Fitting a nanobody to a helical surface of a Dokdonia phosphohydrolase

A surface that mixes small threonines, greasy side chains and exposed charges poses a chemical problem: a binder must cover the nonpolar patches without crowding them, and repay polar groups for the water they lose. The target here is a predicted metal-dependent phosphohydrolase of the HD superfamily from Dokdonia, possibly a single domain of it, and the binder is a 112-residue nanobody. All structures are computed, and the binding verdicts come from those models, not from measurement.

Target: MENKHIYQDWLSLTQTKHTTISAACFMEVEKQYTQPNRYYHTLDHVAQLFDQIKLLKHSKTEIRLLVHVALFHDVIYDYKSTDNEFQSAQFATKWLTTLGIEMTSVDSINDMIIATATHTSDCPLTKVFLDMDLSILGATPEKYQQYCNDIRKEYQKIPLFLYKQGRKRFLKQLLSRNWIFQTKHFQVAFEDNARKNMKKELEEYSK

Starting nanobody: EVQLVESGGGLVQAGGSLRLSCVASGIILSLEVMAWYRQPPGNERDWVATIFLDETVYADSVKGRFTVSRDNAKNTLYLQMNSLEPEDTATYYCWDVLKDIWGQGTLVTVSS

This is the structural model for those sequences.
């Protein structure tokens, strides 16, 4: 186990006891996030989500759900796959049940992970997670550029012209929404910067 | 070839006890993350307990009544079930979590 600080934060924030079983779970999670060809979808992404969750004023129960979702939501990630979120939810359900997490929480975590496929939901807590997951779009221009570079590296086997077409479609779809972010907090904090960043990237790809 | 074979099920009166066995071949149980599940008639499989090395976790519905143990020399996992209730009626399975291998199950019926 090389990422002990993320393991310790996961247990602390979820009030999960350290056991041989929790360690076995995290080692399987770590194995997935450290696969070759992960540049953005890494344990650093998970750690940044944990940092955002630490600032929230939600209940302890809600914090536990968000931290589990953050750890597992990208655990399966293959750039060629169309069901990464479903497979990540299955991975989470398997391990959280094995750890003895109660079933209503496991079901909620499963549904929240699946919702990351569309980044839309009617559930208030799910909206918070989806907005945190998208908050990189509204980061500083330097952080946004690093995110773009890392995503390109993950798709490096896709020819540039096809990558550009897919990326432009993604950007146009998000920019066509009335709001990219679903909660007022993230709208106030990130909406304007996200639109500036994404319009600039879209303009660069249109040259 | 990996096989898990459960045994020890049967009919028991409420308040009684049974011990289930899961004999493994093709793996070393002491090195595996192992679980017990149960499937009540007409329902889905429910998690009962997990064991890895010397640590165990139990579902709230069985905590204090059920105990998992392992005999490394016999490569056998046990589920000791005490204070049985009619709602404990189910087919009980052992499962290797990482290899995704299930046993065939053993039926426990608890009469009132």
């Amino acid at each position: 186990m090389e990422n002990k600080h993320i393991y310790q934060d996961w247990l602390s924030l979820t009030q999960t006891k350290h056991t041989t079983i929790s360690a076995a779970c995290f080692m399987e999670v770590e194995k997935q996030y450290t696969q070759p060809n992960r540049y953005y979808h890494t344990l650093d992404h998970v750690a940044q989500l944990f940092d955002q969750i630490k600032l929230l004023k939600h209940s302890k129960t809600e914090i536990r759900l968000l931290v589990h979702v953050a750890l597992f939501h990208d655990v399966i990630y293959d750039y060629k796959s169309t069901d990464n979120e479903f497979q990540s939810a299955q991975f989470a359900t398997k391990w959280l049940t094995t750890l003895g997490i109660e079933m209503t929480s496991v079901d909620s975590i499963n549904d929240m992970i699946i919702a990351t496929a569309t980044h839309t939901s009617d559930c208030p807590l799910t909206k918070v997670f989806l907005d945190m997951d998208l908050s990189i779009l509204g980061a500083t221009p330097e952080k946004y550029q690093q995110y773009c570079n890392d995503i390109r590296k993950e798709y490096q086997k896709i020819p540039l012209f096809l990558y550009k077409q897919g990326r432009k479609r993604f950007l146009k779809q998000l920019l066509s929404r009335n709001w990219i972010f679903q909660t007022k907090h993230f709208q106030v904090a990130f909406e304007d910067n996200a639109r500036k960043n994404m319009k600039k990237e879209l303009e660069e790809y249109s040259k | 070839e990996v096989q898990l074979v459960e045994s020890g099920g049967g009919l028991v009166q409420a308040g009684g006890s049974l011990r289930l066995s899961c004999v493994a071949s093709g793996i070393i149980l002491s090195l595996e993350v192992m679980a017990w599940y149960r499937q009540p008639p007409g329902n889905e499989r429910d998690w009962v307990a997990t064991i890895f090395l010397d640590e165990t976790v139990y579902a709230d519905s069985v905590k204090g009544r059920f105990t998992v143990s392992r005999d490394n020399a016999k490569n056998t996992l046990y589920l000791q079930m005490n204070s049985l209730e009619p709602e404990d009626t189910a087919t009980y399975y052992c499962w290797d979590v990482l290899k995704d291998i299930w046993g065939q199950g053993t039926l426990v019926t608890v009469s009132s």

Numbering is sequential along each chain and follows no antibody scheme. At the start, the binder's CDR2 loop lies against target Thr19, Thr20, Ile21, Ala24 and Thr98. Its CDR3 meets target Glu28, Lys94, Trp95 and Thr98, while its framework Trp47 rests on target Thr97 and Gly100. Each design is made from, and compared with, the baseline, meaning the best design so far.

1. Would you expect T50E/L98Y to loosen this binder's hold on the target? Prediction: yes, it loosens greatly, and no reliable pose emerges. In the baseline, binder Thr50 in CDR2 sits against target Ile21 and Thr98 and hydrogen-bonds to the latter's backbone, while binder Leu98 in CDR3 lies on target Glu28 and Trp95. Glutamate may bring charge into a partly nonpolar niche, and tyrosine adds bulk, but their effects cannot be separated. The starting design stays.

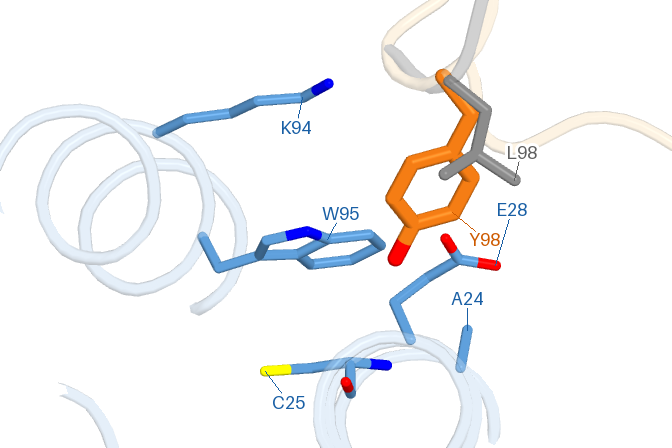
L98Y overlaid on the baseline pose near target Glu28 and Trp95, with the old side chain gray, the new one orange and target residues blue. Dashes in these pictures mark polar contacts in a single prediction; the description keeps to bonds found in a majority of the models.

2. Weaker or stronger: the binder with T50P/V57A? Prediction: much weaker, with no dependable placement on the target. Proline lacks the hydroxyl of binder Thr50 and constrains the backbone. Binder Val57, also in CDR2, only grazes target Ile21, Leu99 and Gly100, so shortening it seems the smaller disturbance, though that is an inference. Neither mutation is kept.

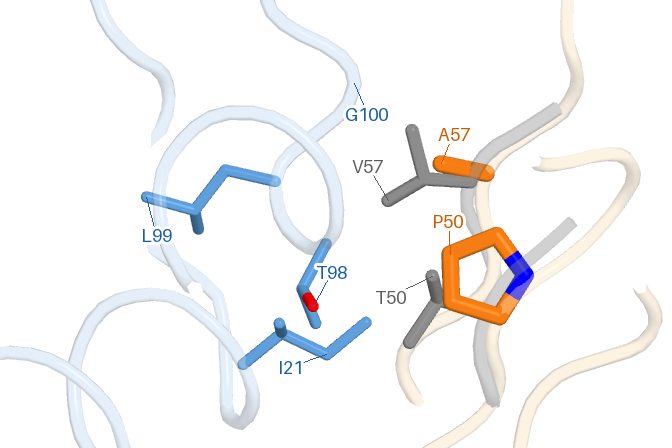
T50P/V57A superimposed on the baseline pose, with target Ile21, Thr98, Leu99 and Gly100.

3. Will L53E let the binder engage the target more strongly? Prediction: no, less strongly. Binder residue 53 in CDR2 leans on target Thr20 whether it is leucine or glutamate. The new charge gains no partner, but the unchanged contact does not explain the decline. Leucine stays in the baseline.

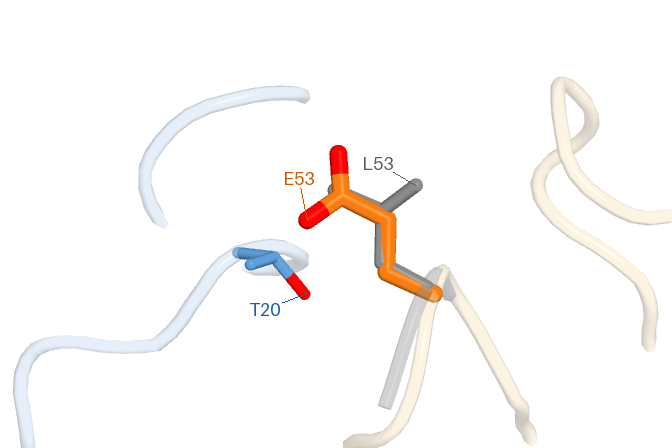
L53E beside target Thr20.

4. Is the F52Y/V97I variant worse at binding than the baseline? Prediction: yes, far worse, and its pose is uncertain. Binder Phe52 in CDR2 covers target Thr20, Ile21 and Ala24, and binder Val97 in CDR3 nestles against target Trp95 and Thr98. Their backbones hydrogen-bond to target Thr20 and Lys94, respectively. Each mutation adds just one heavy atom, so at least one of these sites may have little room to spare. The baseline stands.

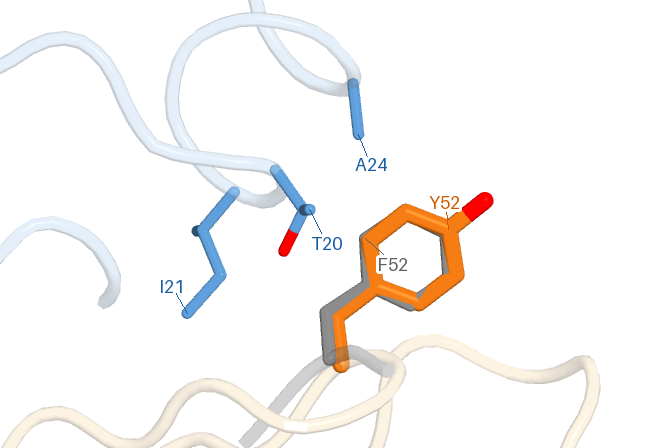
F52Y next to target Thr20, Ile21 and Ala24.

5. After the T50N/F52L mutations, does binding to the target go down? Prediction: yes, sharply, leaving no credible bound model. Binder Thr50 and Phe52 both touch target Ile21 in the baseline. Asparagine can hydrogen-bond but lacks threonine's methyl group, and leucine is greasy but has no flat ring, so the pair plausibly spoils the fit around that isoleucine. Both are dropped.

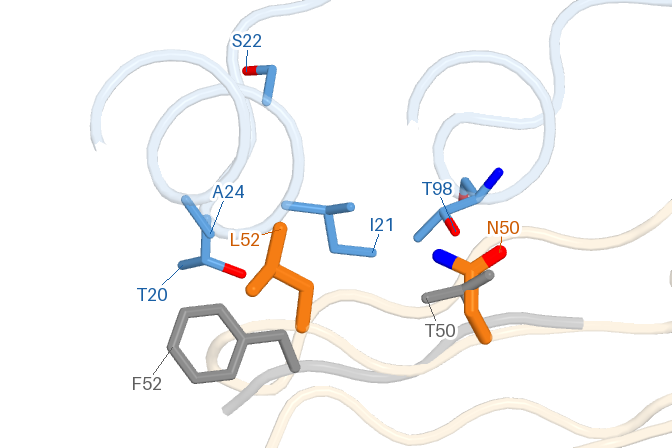
T50N/F52L laid over the baseline pose, with target Thr20, Ile21, Ala24 and Thr98.

6. Would you expect E55D/L98F to loosen the binder's hold? Prediction: no, it tightens. In CDR2, binder Asp55 retains glutamate's contacts with target Thr19 and Thr20, including hydrogen bonds to the side chain and backbone of Thr20, and now touches target Ile21 too. Binder Phe98 keeps target Glu28 and Trp95 and also reaches Ala24. A shorter acid may seat CDR2 more closely, and a ring may cover more surface; either or both could account for the gain. This design becomes the baseline.

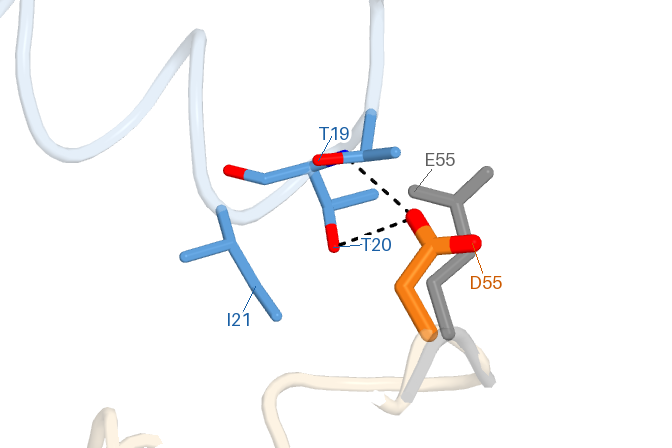
E55D alongside target Thr19, Thr20 and Ile21.

7. Weaker or stronger: the binder with T50G/F98Y? Prediction: far weaker, without a trustworthy pose. Glycine removes the side chain that binder Thr50 sets against target Ile21 and Thr98. Tyrosine adds a hydroxyl to the binder ring lying on target Ala24, Glu28 and Trp95. As in design 1, Tyr98 arrives with a change at position 50, so its own effect remains unknown. The baseline is still design 6.

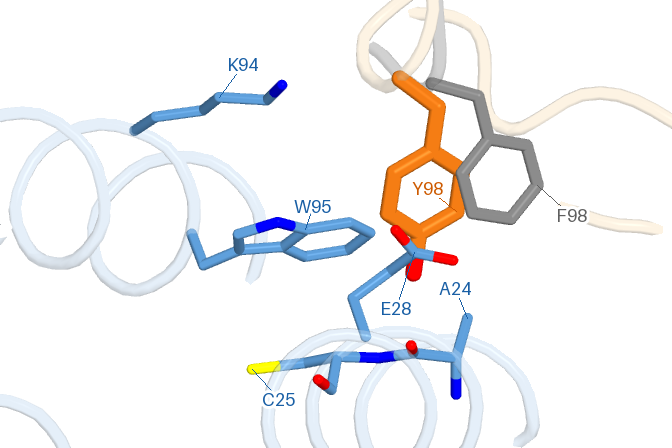
F98Y placed on the baseline pose, near target Ala24, Glu28 and Trp95.

8. Will F52Y/L53E let the binder engage the target more strongly? Prediction: no, less strongly. Binder Tyr52 preserves the backbone hydrogen bond to target Thr20 and the packing on Thr20, Ile21 and Ala24, and binder Glu53 still touches Thr20. Elsewhere, binder Val97 loses contact with target Thr98, suggesting a small shift. Tyrosine can evidently fit here, which casts some suspicion on V97I in design 4, although the backgrounds differ. Neither mutation carries forward.

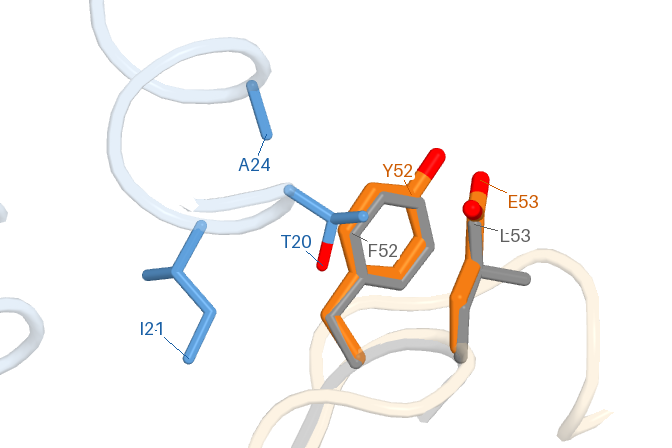
F52Y/L53E with target Thr20, Ile21 and Ala24.

9. Is the V33I variant worse at binding than the baseline? Prediction: yes, worse. Binder Val33 in CDR1 only brushes target Ala24, Trp95 and Thr98. Isoleucine makes firmer contact with that tryptophan, but binder Val97 loses its own contact with it, and binder Phe98 leaves target Ala24. The extra carbon seems to win one contact by displacing its neighbors. Valine is retained.

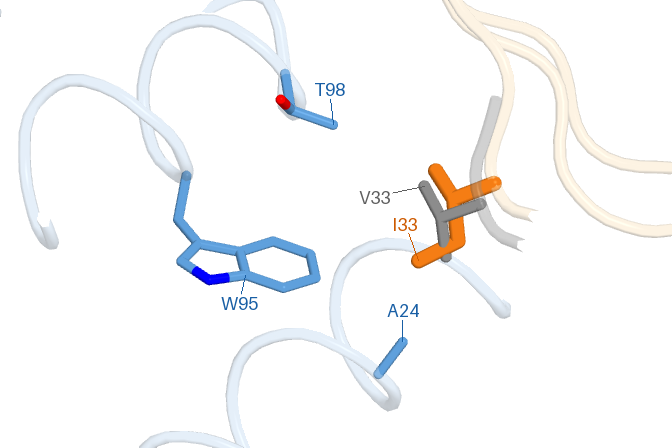
V33I near target Ala24, Trp95 and Thr98.

10. After the D100E mutation, does binding to the target go down? Prediction: no, it goes up. Binder Asp100 in CDR3 has no consistent contact with the target, whereas Glu100 lies against target Lys94 and forms a salt bridge with it. The charge is the same, so the additional methylene probably supplies the reach. The gain comes even though binder Phe98 loses target Ala24. This is the new baseline.

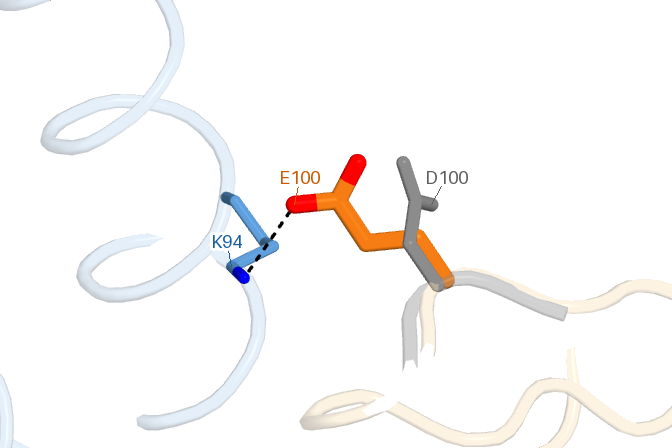
D100E with target Lys94.

11. Would you expect F52T/D55Y to loosen the binder's hold? Prediction: yes, severely, and the model settles on no convincing pose. Threonine is too small to cover target Thr20, Ile21 and Ala24 as binder Phe52 does. Tyrosine puts a bulky ring where the compact binder Asp55 hydrogen-bonds to target Thr20. Either change could undo the CDR2 fit. Design 10 remains the baseline.

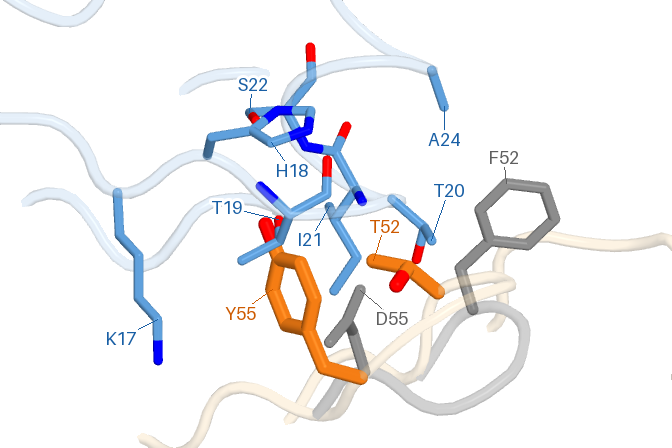
F52T/D55Y overlaid on the baseline pose, with target Thr19, Thr20, Ile21 and Ala24.

12. Weaker or stronger: the binder with T50S/V57R? Prediction: much weaker, with no reliable docking. Serine keeps the hydroxyl of binder Thr50 but gives up its methyl group, which may matter for packing on target Ile21 and Thr98. Arginine replaces binder Val57 with a long cation beside the uncharged target Ile21, Leu99 and Gly100. The pairing leaves open whether serine alone would be tolerated. Both are discarded.

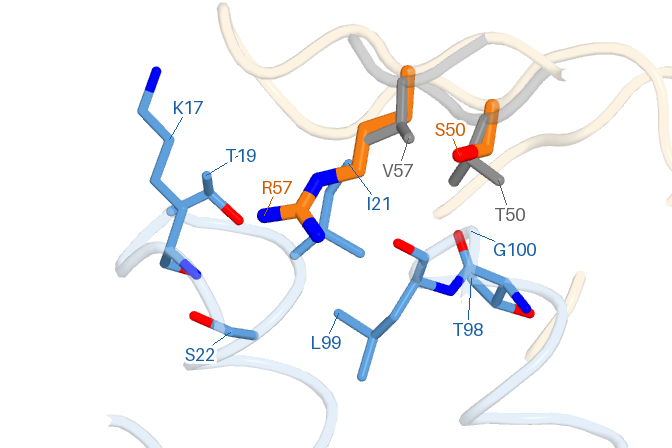
T50S/V57R superimposed on the baseline pose, near target Ile21, Thr98, Leu99 and Gly100.

13. Will T56F/V97L let the binder engage the target more strongly? Prediction: no, far less strongly. Binder Thr56 in CDR2 skims target Ile21, and phenylalanine there finds no lasting contact. Binder Leu97 touches target Lys94, Trp95 and Thr98 as valine does, but the backbone hydrogen bond to Lys94 disappears, as does the packing of binder Glu100 on that lysine. Leucine may push CDR3 out of position, though T56F could contribute. The baseline is unchanged.

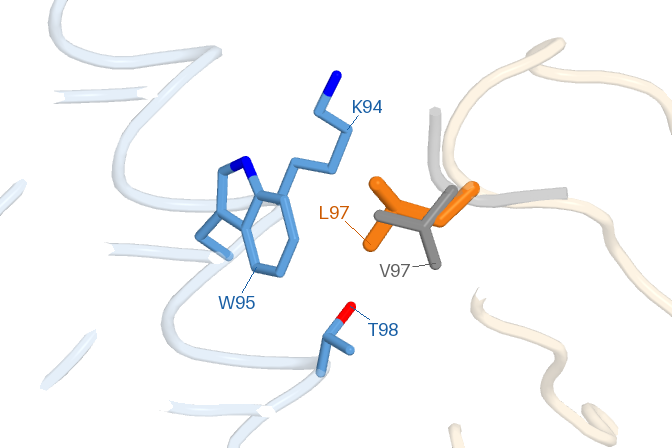
V97L among target Lys94, Trp95 and Thr98.

14. Is the L53E/F98I variant worse at binding than the baseline? Prediction: no, it is better. Binder Glu53 touches target Thr20 as leucine does, and binder Ile98 meets target Glu28 and Trp95 as phenylalanine does, so the contacts offer no explanation. Since L53E alone fares worse in design 3, isoleucine is a tempting cause, but the background has changed and F98I is not tested alone. Both mutations enter the baseline.

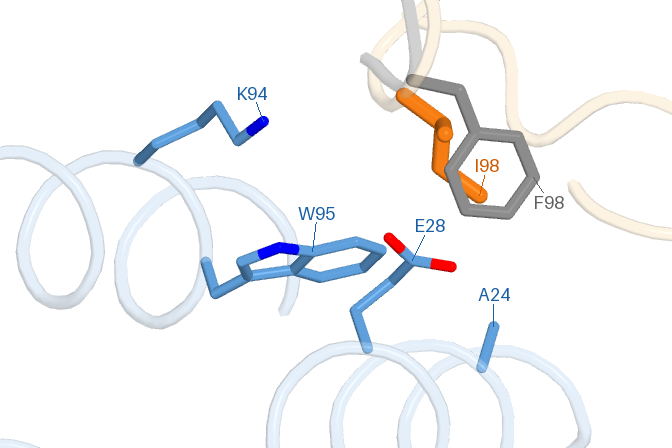
F98I near target Ala24, Glu28, Lys94 and Trp95.

15. After the V57K/E100N mutations, does binding to the target go down? Prediction: yes, steeply, and no pose is well supported. Neutral asparagine cannot form the salt bridge that binder Glu100 makes with target Lys94. Lysine at binder position 57 brings charge to the spot where valine lightly touches target Ile21, Thr98, Leu99 and Gly100. Both are plausible costs, and the baseline remains design 14.

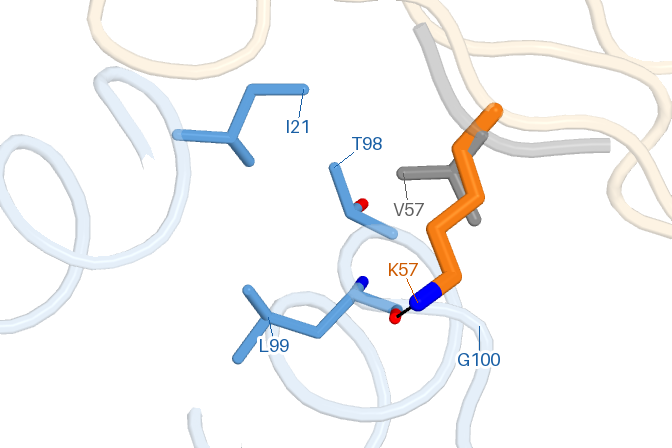
V57K laid beside target Ile21, Thr98, Leu99 and Gly100.

16. Would you expect V33M/V97A to loosen the binder's hold? Prediction: yes, greatly. Binder Val33 contacts target Trp95 in this baseline, and methionine adds target Ile21. Binder Ala97 keeps the backbone hydrogen bond to target Lys94 but loses valine's packing on Lys94, Trp95 and Thr98. Binder Asp55 also parts from target Ile21, and binder Ile98 from target Glu28. Alanine probably leaves a gap, while methionine may crowd its neighbors. Neither is adopted.

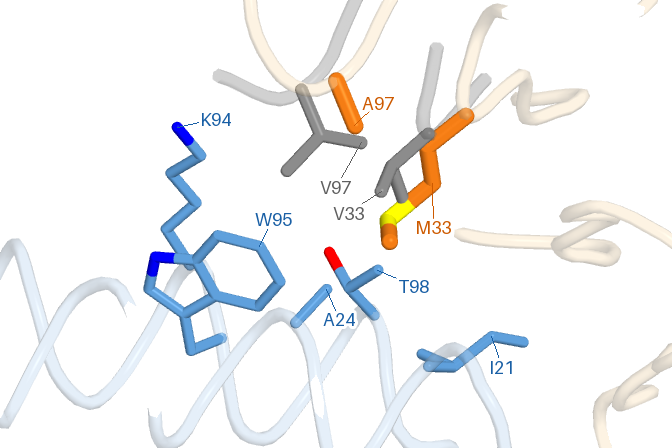
V33M/V97A with target Ile21, Ala24, Lys94, Trp95 and Thr98.

The best overall is design 14, which differs from the start by L53E/E55D/L98I/D100E. It is predicted to bind far better than the starting nanobody, with a confidently modelled interface.

Final nanobody: EVQLVESGGGLVQAGGSLRLSCVASGIILSLEVMAWYRQPPGNERDWVATIFEDDTVYADSVKGRFTVSRDNAKNTLYLQMNSLEPEDTATYYCWDVIKEIWGQGTLVTVSS

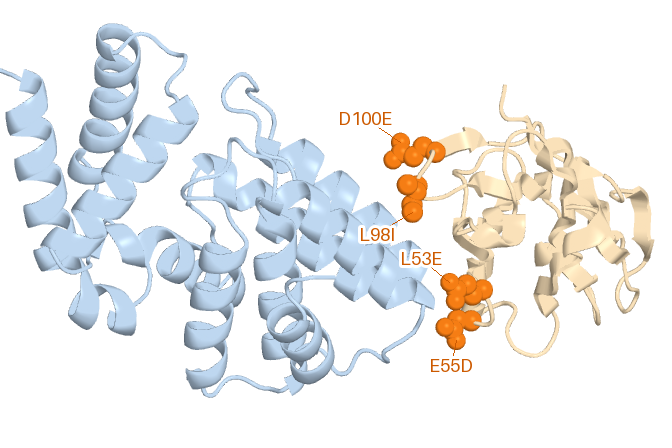
The whole final complex, with the target pale blue, the binder pale orange and side chains that differ from the start as orange spheres.

The predictions favor a binder that holds two neighboring patches. Around target Thr19, Thr20, Ile21 and Ala24, they favor an aromatic ring at binder position 52 and a short hydrogen-bonding acid at 55. Binder Thr50 spans target Ile21 and Thr98 with a small side chain that offers both packing and a hydroxyl. Every design replacing it loses a reliable pose, though each also carries another mutation.

Around target Lys94, Trp95 and Thr98, the predictions favor valine at binder position 97, with its backbone hydrogen bond intact, and a nonpolar side chain such as isoleucine at 98. They also favor glutamate at 100, long enough to pair with target Lys94 and the only gain traced to a single mutation. Binder Trp47 and Trp95 complete the interface but are never varied, and the value of binder Glu53 is unresolved.

The models argue against enlarging binder Val33 and, less directly because these mutations come in pairs, against resizing Val97, removing the ring at 52, or placing bulk at 55 or positive charge at 57.